Editing a helical minibinder against ribosomal protein uS8

The surface this binder covered on small ribosomal subunit protein uS8, from the Parcubacteria group, combined the ends of two helices, the face of a few strands and several loops. It offered a mix of basic, nonpolar and polar side chains. All structures here were computed, and each change in binding reflects how a structure prediction rated that variant's interface, with nothing measured.

Target sequence: MTDPIADMLTRIKNAYAVKKETVSVPYSKFKYALAQVLGKEGFVMEVERKGRGVKRTIAIKLNYVEGEPAVTNFKRISKPGQRTYSGYSEISKHRRGRGMAILSTPQGLLTDKEARKNKIGGEILCEIW

Starting binder sequence: MDLRLLEEALSILQQAYGVLREDEVDPDAMRRLIDRAMERLPESAEANGIAAELREDVDAYEANGGTEDDRQDAQHTLFKLMGLTMEYIAEARQ

Structure prediction before any mutation:
């Protein structure tokens, strides 16, 4: 079973580990939306769509604060073959006090804080710290 | 807007979400559920646009051999339609 979201997160993590300035991943609407949330939250800097058709990519500029990566790690939560859903009041069970979670909801891709504010649950995609 | 029809549409879209969670997604089942949900929703450019996008996502899933990227795109678009339907329900309850 392939997991394109896990692939994207791994590429970003590996790029940070070797201090790259940018990383590219194959385009999809969903991955682009997820990358934009990462950018909005400061885990990456710029997110751009590049190219045409089936060769489109997402170009992601990494964010370093005082020379250090903005992201220590990603944890893939809901995977193909084993989806994880949570009500908004139960999200903290998955974070164990670390960082931030991102959920896929009918109101869009939301952070755990936004999901609680909007009182909407969803599929927990990943945790980021 | 008819609250009962809106609630039926949301229930049908929830069934469509269940179809997208199967190991092998049935594109014809998705198309039938989209049609049934749209029969219950009020005519609007926004709802029609999202439904058209969802049908395109289902078509791409089928054409590309059932990739996870295409399935996730369809789920994302389905969630937009569910969200719009929930807004209609909230408006109708006022």
């Amino acid at each position: 079973m392939t997991d394109p979201i896990a692939d994207m997160l791994t590429r970003i993590k590996n790029a940070y580990a070797v201090k790259k300035e940018t990383v590219s991943v194959p385009y999809s609407k969903f991955k682009y939306a997820l990358a934009q949330v990462l950018g909005k939250e400061g885990f990456v800097m710029e997110v751009e769509r590049k190219g045409r058709g089936v060769k489109r990519t997402i170009a992601i500029k990494l964010n370093y604060v005082e020379g250090e990566p903005a992201v220590t790690n990603f944890k893939r939560i809901s995977k193909p073959g084993q989806r994880t859903y949570s009500g908004y009041s139960e999200i903290s069970k998955h974070r164990r006090g670390r960082g931030m979670a991102i959920l896929s909801t009918p109101q869009g891709l939301l952070t755990d804080k936004e999901a609680r504010k909007n009182k909407i649950g969803g599929e927990i995609l990943c945790e980021i710290w | 807007m008819d609250l009962r029809l809106l609630e039926e549409a949301l229930s049908i879209l929830q069934q469509a979400y269940g179809v997208l969670r199967e190991d092998e997604v049935d594109p014809d089942a998705m198309r039938r559920l989209i049609d049934r949900a749209m029969e219950r929703l009020p005519e609007s450019a926004e709802a029609n646009g999202i439904a058209a996008e969802l049908r395109e996502d289902v078509d791409a899933y089928e054409a590309n051999g059932g990739t996870e990227d295409d399935r996730q795109d369809a789920q994302h678009t389905l969630f937009k339609l569910m969200g719009l339907t929930m807004e209609y329900i909230a408006e109708a309850r006022q």

The 94-residue binder met the target mainly through helix 4, with further contacts from helices 1 and 3. Each step was made on the best design so far, called the reference, and compared with it.

1. If F to I at position 79 were tested, it should come out far behind the reference. In helix 4, F79 had rested against the target loop at S104, T105 and P106. Isoleucine kept P106 and reached G108, but left the other two. The binder shifted, losing its contacts from Y17 to target Y85 and from Q75 to target E123. A shorter, branched side chain probably could not cover this loop as the flat ring had.

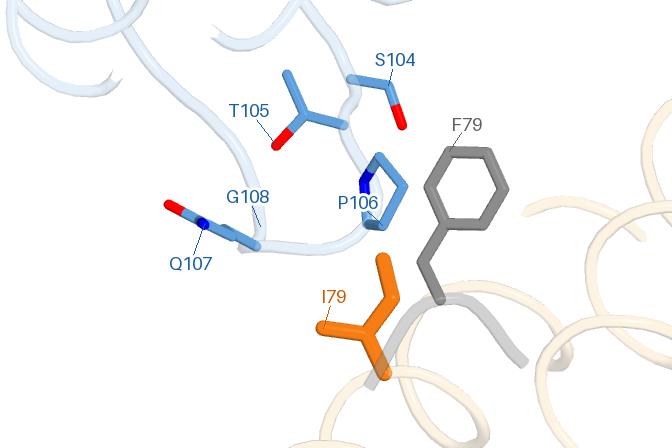
F to I at position 79 beside target S104, T105, P106 and G108, with the old side chain gray, the new one orange and target residues blue. These views use one predicted model apiece and draw its polar contacts as dashes; the text counts only contacts that most of the models share.

2. The calculations indicated that D to Y at position 69 strongly disfavored complex formation. D69, in helix 4, had sat against target P4 and S28 and formed a salt bridge with K31. The variant could not be placed reliably, so its contacts were unknown. Tyrosine removed the charge and added considerable bulk, and either could have mattered.

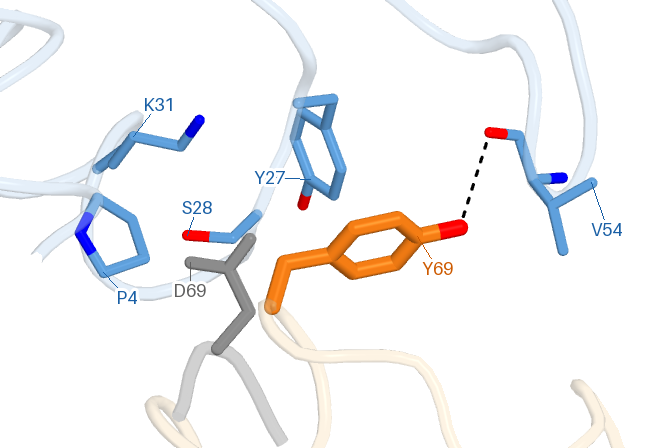
D to Y at position 69, with target P4, S28 and K31.

3. With Y to R at position 17, D to N at position 57 and E to Q at position 68, the predicted bond was far weaker than in the reference. Y17 in helix 1 had touched and hydrogen bonded to target Y85, while D57 in helix 3 and E68 in helix 4 had paired with target K29 and R83. No dependable arrangement emerged. Removing two acids and adding an arginine plausibly suited this basic surface poorly, though the edits could not be judged separately.

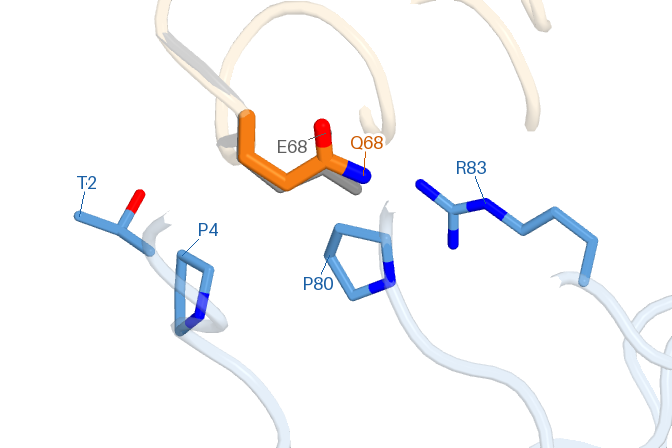
E to Q at position 68, with the variant laid onto the earlier design's pose near target T2, P4, P80 and R83.

4. For D to L at position 69, R to M at position 71 and M to Q at position 86, all in helix 4, the computed verdict was a badly impaired binder. The edits removed the acid facing target K31, a positive charge close to target R83 and a nonpolar contact with target P106. The binding mode became uncertain, and any relief of repulsion at position 71 was hidden by the combination.

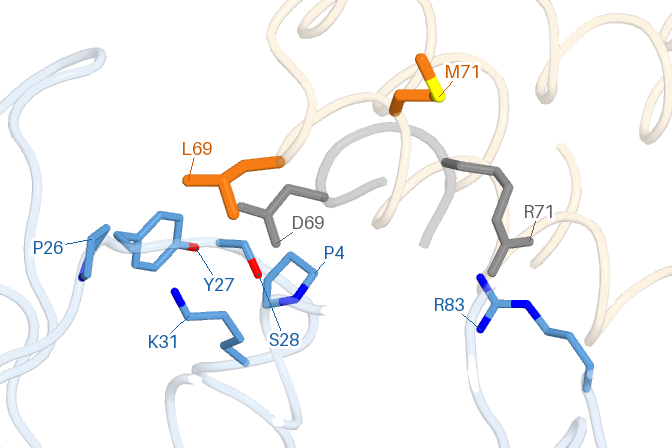
D to L at position 69 and R to M at position 71, with target P4, S28, K31 and R83.

5. Predicted binding after D to H at position 69 deteriorated sharply. Again the model found no convincing placement. Histidine is smaller than tyrosine and still polar, but it cannot replace a carboxylate opposite target K31. Both single edits therefore suggested that this site wanted a small, negatively charged side chain.

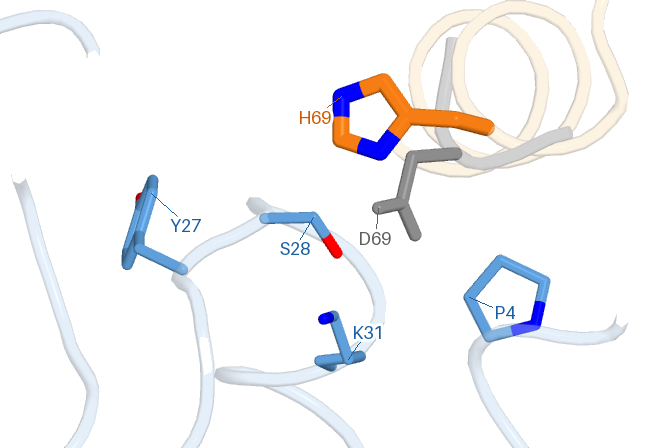
D to H at position 69, with target P4, Y27, S28 and K31.

6. A variant with D to A at position 73, Q to L at position 75 and F to Q at position 79 would be expected to finish far behind the reference. Along helix 4, D73 had hydrogen bonded to the backbone of target K29 and F30, Q75 had bonded to target E123, and F79 had covered the P106 loop. Alanine and leucine cannot make those side-chain bonds, and glutamine lacks the ring. With no trustworthy complex to inspect, the loss could not be apportioned.

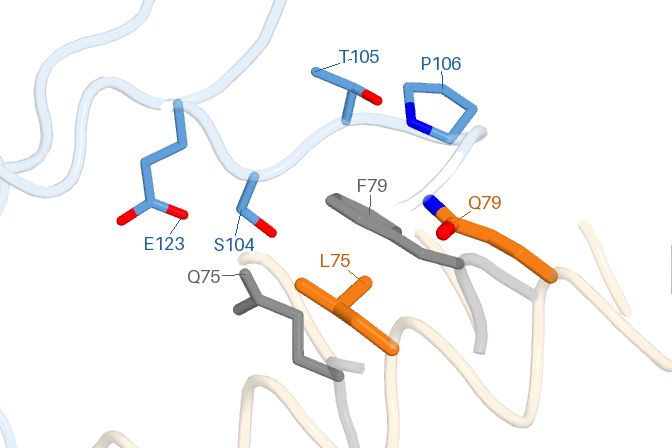
Q to L at position 75 and F to Q at position 79, with target S104, T105, P106 and E123.

7. Together, Q to W at position 14, Q to Y at position 72 and K to S at position 80 were calculated to favor complex formation. In helix 1, W14 reached target P106, where glutamine had made no lasting contact. In helix 4, Y72 kept the old contacts with target I5 and F30 and added hydrogen bonds to R76, R83 and E123. Tyrosine seemed well suited to a site with both nonpolar and charged walls. Position 80, also in helix 4, had no stable contact before or after. Elsewhere, binder Q75 gained a hydrogen bond to target S104 and Y17 lost its bond to target Y85. No edit could take sole credit, and all three were carried into the new reference.

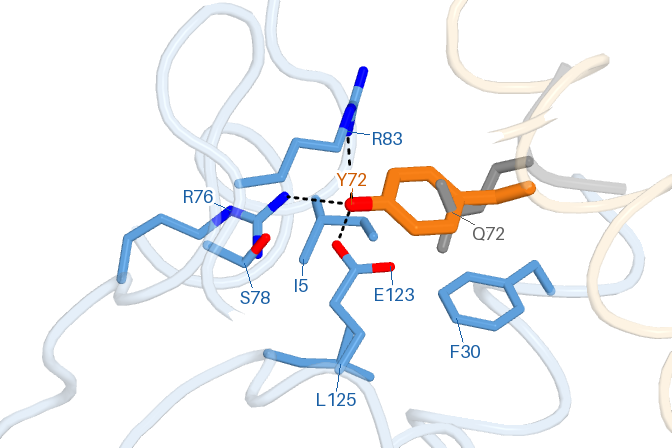
Q to Y at position 72, with target I5, F30, R76, R83, E123 and L125.

8. In the variant with D to E at position 73, the modelled bond was weaker than in the reference. Glutamate kept the hydrogen bonds to the backbone of target K29 and F30 and added one to S28, while binder D69 lost touch with S28. The contacts did not clearly explain the decline, although the longer, more flexible side chain may have fitted less neatly at the start of that target helix.

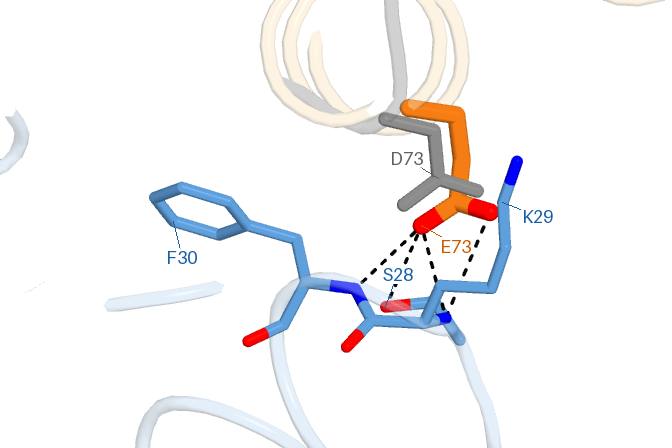
D to E at position 73, with target S28, K29 and F30.

9. E to I at position 68, R to Y at position 71 and F to M at position 79 gave a severely impaired binder in the prediction. I68 still touched target P4 and P80 but gave up M1 and the salt bridge with R83. Y71 hydrogen bonded to that arginine, while binder Y72 stopped doing so and Y17 left target Y85. M79 touched the same loop residues as phenylalanine had. The lost charge pair was a plausible cause, but it was not isolated.

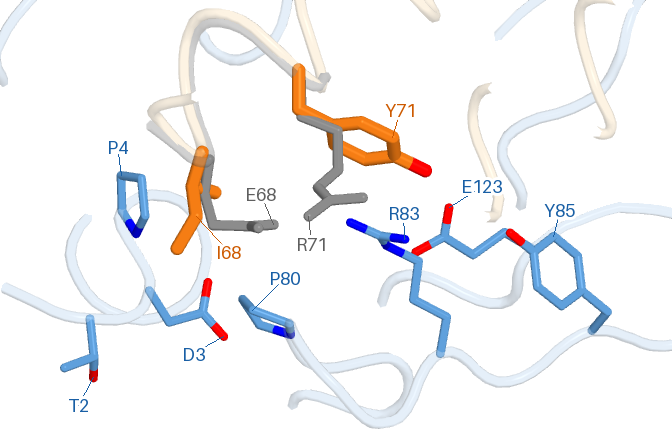
E to I at position 68 and R to Y at position 71, with target P4, P80, R83 and Y85.

10. Computed binding after H to L at position 76 improved. Both side chains lay against target K29 and F30 from helix 4, and leucine probably made a better nonpolar partner for the lysine's carbon chain and the phenyl ring. The gain came despite lost hydrogen bonds from binder Y72 to target R76 and from binder Q75 to target E123, and a lost contact between Y17 and target Y85. L76 joined the reference.

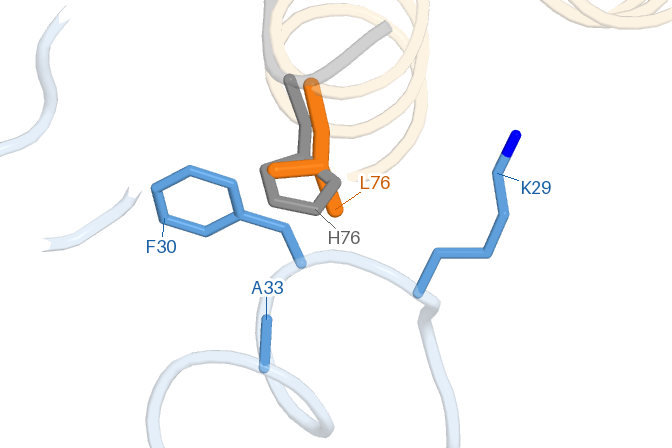
H to L at position 76, with target K29, F30 and A33.

11. If tested, W to M at position 14, E to Q at position 53 and E to M at position 68 should together land far behind the reference. M14 no longer held target P106. In helix 3, Q53 only grazed target K29, where glutamate had formed a salt bridge. M68 touched target D3, P4 and P80 but lost the pairing with R83. Any of these losses could have contributed.

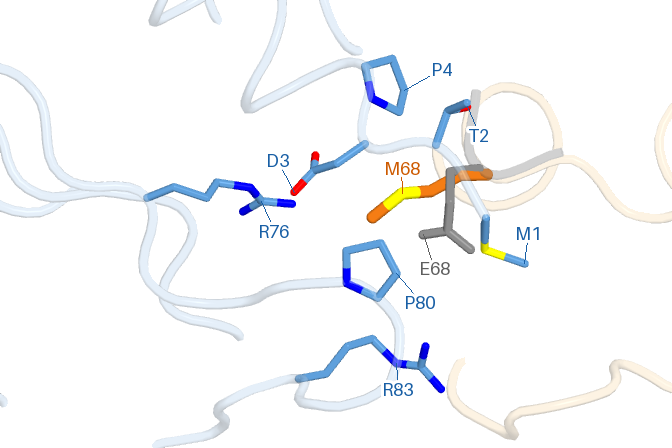
E to M at position 68, with target D3, P4, P80 and R83.

12. According to the calculations, R to F at position 71 disfavored complex formation. Binder R71 had placed its positive charge near target R83, and phenylalanine replaced that apparent clash with a ring against the arginine. The contacts did not account for the result, so an unattractive charge pair was no guarantee of an easy gain.

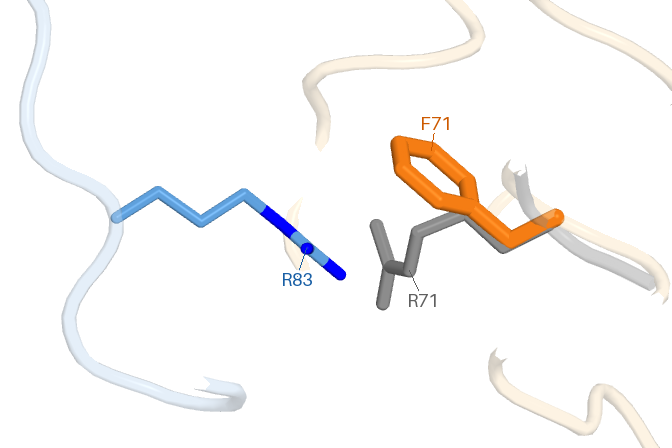
R to F at position 71, with target R83.

13. With Y to F at position 17, D to L at position 69 and D to G at position 73, the bond was predicted to be much weaker than in the reference. F17 touched target P106 as Y17 by then did. L69 stayed against target P4, S28 and K31 without the salt bridge, and G73 lost the backbone hydrogen bonds and scarcely reached K29 and F30. The missing aspartates were the likeliest cause, and glycine may also have loosened the helix.

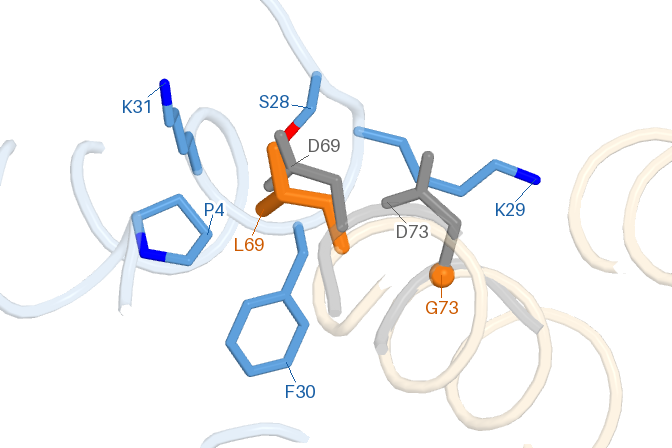
D to L at position 69 and D to G at position 73, with target P4, S28, K29, F30 and K31.

14. The computed verdict on Y to D at position 88 was an improved binder. Neither residue at this helix 4 site made a stable contact with the target, although D23, in a binder loop, gained a hydrogen bond to the backbone of target G81. Extra negative charge or a subtle repositioning may have helped, but direct contacts gave no explanation. D88 was carried forward.

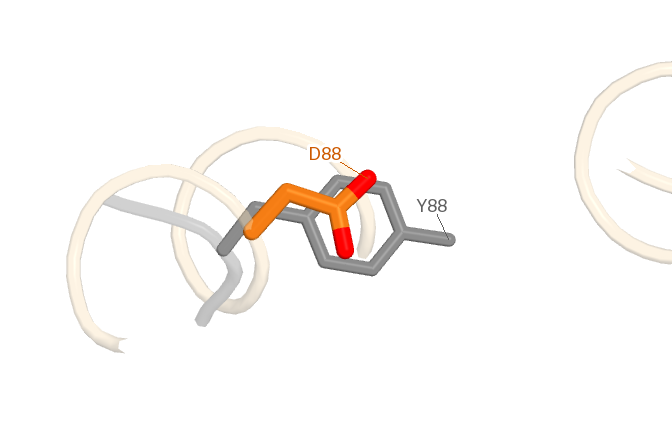
Y to D at position 88, with no target residue close enough to be drawn.

15. Modelled binding after S to N at position 80 remained comparable. Neither small polar side chain engaged the target consistently, so there was apparently little to gain or lose. The reference kept serine.

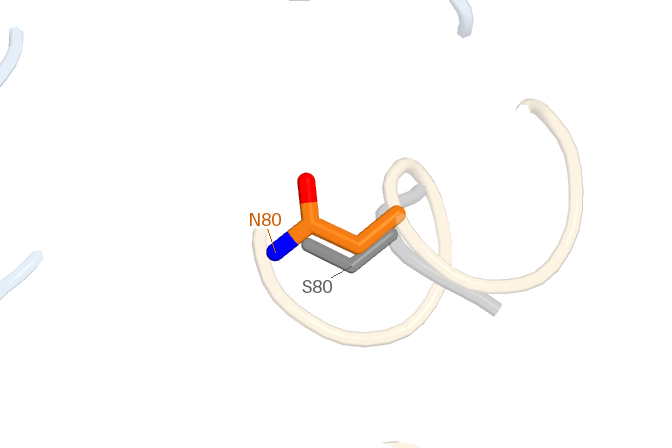
S to N at position 80, with no target residue close enough to be drawn.

16. Y to E at position 72 would be expected to fall far behind the reference. Tyrosine had touched target I5, F30, E123 and L125 and hydrogen bonded to R76, R83 and E123. Glutamate kept I5 and F30 and reached P4, but lost those bonds and sat near the like charge of target D3. Binder W14 and Y17 also left target P106 for other partners. This single edit supported a central role for Y72 and showed that an extra acid was not welcome everywhere.

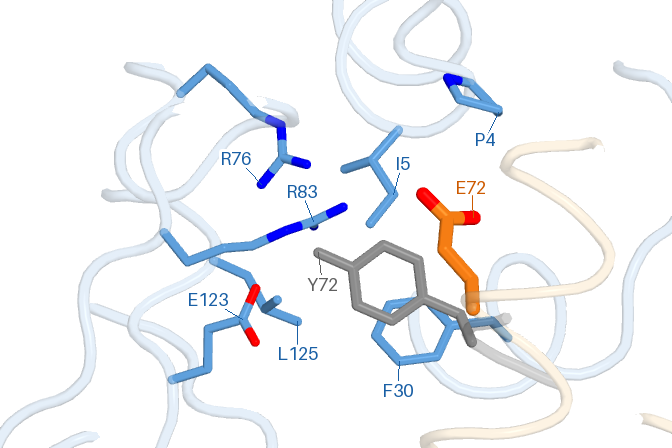
Y to E at position 72, with target P4, I5, F30, R76, R83, E123 and L125.

The best design overall came from step 14 and was predicted to bind far better than the start, with a confidently modelled interface. It carried Q to W at position 14, Q to Y at position 72, H to L at position 76, K to S at position 80 and Y to D at position 88.

Final binder sequence: MDLRLLEEALSILWQAYGVLREDEVDPDAMRRLIDRAMERLPESAEANGIAAELREDVDAYEANGGTEDDRYDAQLTLFSLMGLTMEDIAEARQ

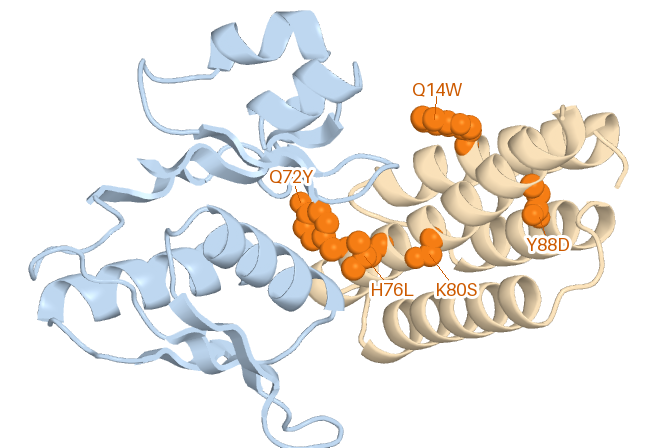
The whole final complex, with the target pale blue, the binder pale orange and side chains that differ from the start as orange spheres.

For this target, the predictions favored an interface carried by binder helix 4. It did best with tyrosine at position 72 spanning target I5, F30 and the charged residues beside them, leucine at 76 against target K29 and F30, and phenylalanine at 79 on the P106 loop. Short acids were preferred at position 69, opposite target K31, and at 73, against the backbone of target K29 and F30. Acids at binder positions 53, 57 and 68, facing target K29 and R83, and tryptophan at 14 also looked worth keeping, though that evidence came from combined edits. Away from the contacts, aspartate at 88 was favored and position 80 accepted serine or asparagine. The predictions argued against neutralizing the interface acids, lengthening D73, or putting isoleucine at 79, phenylalanine at 71 or glutamate at 72.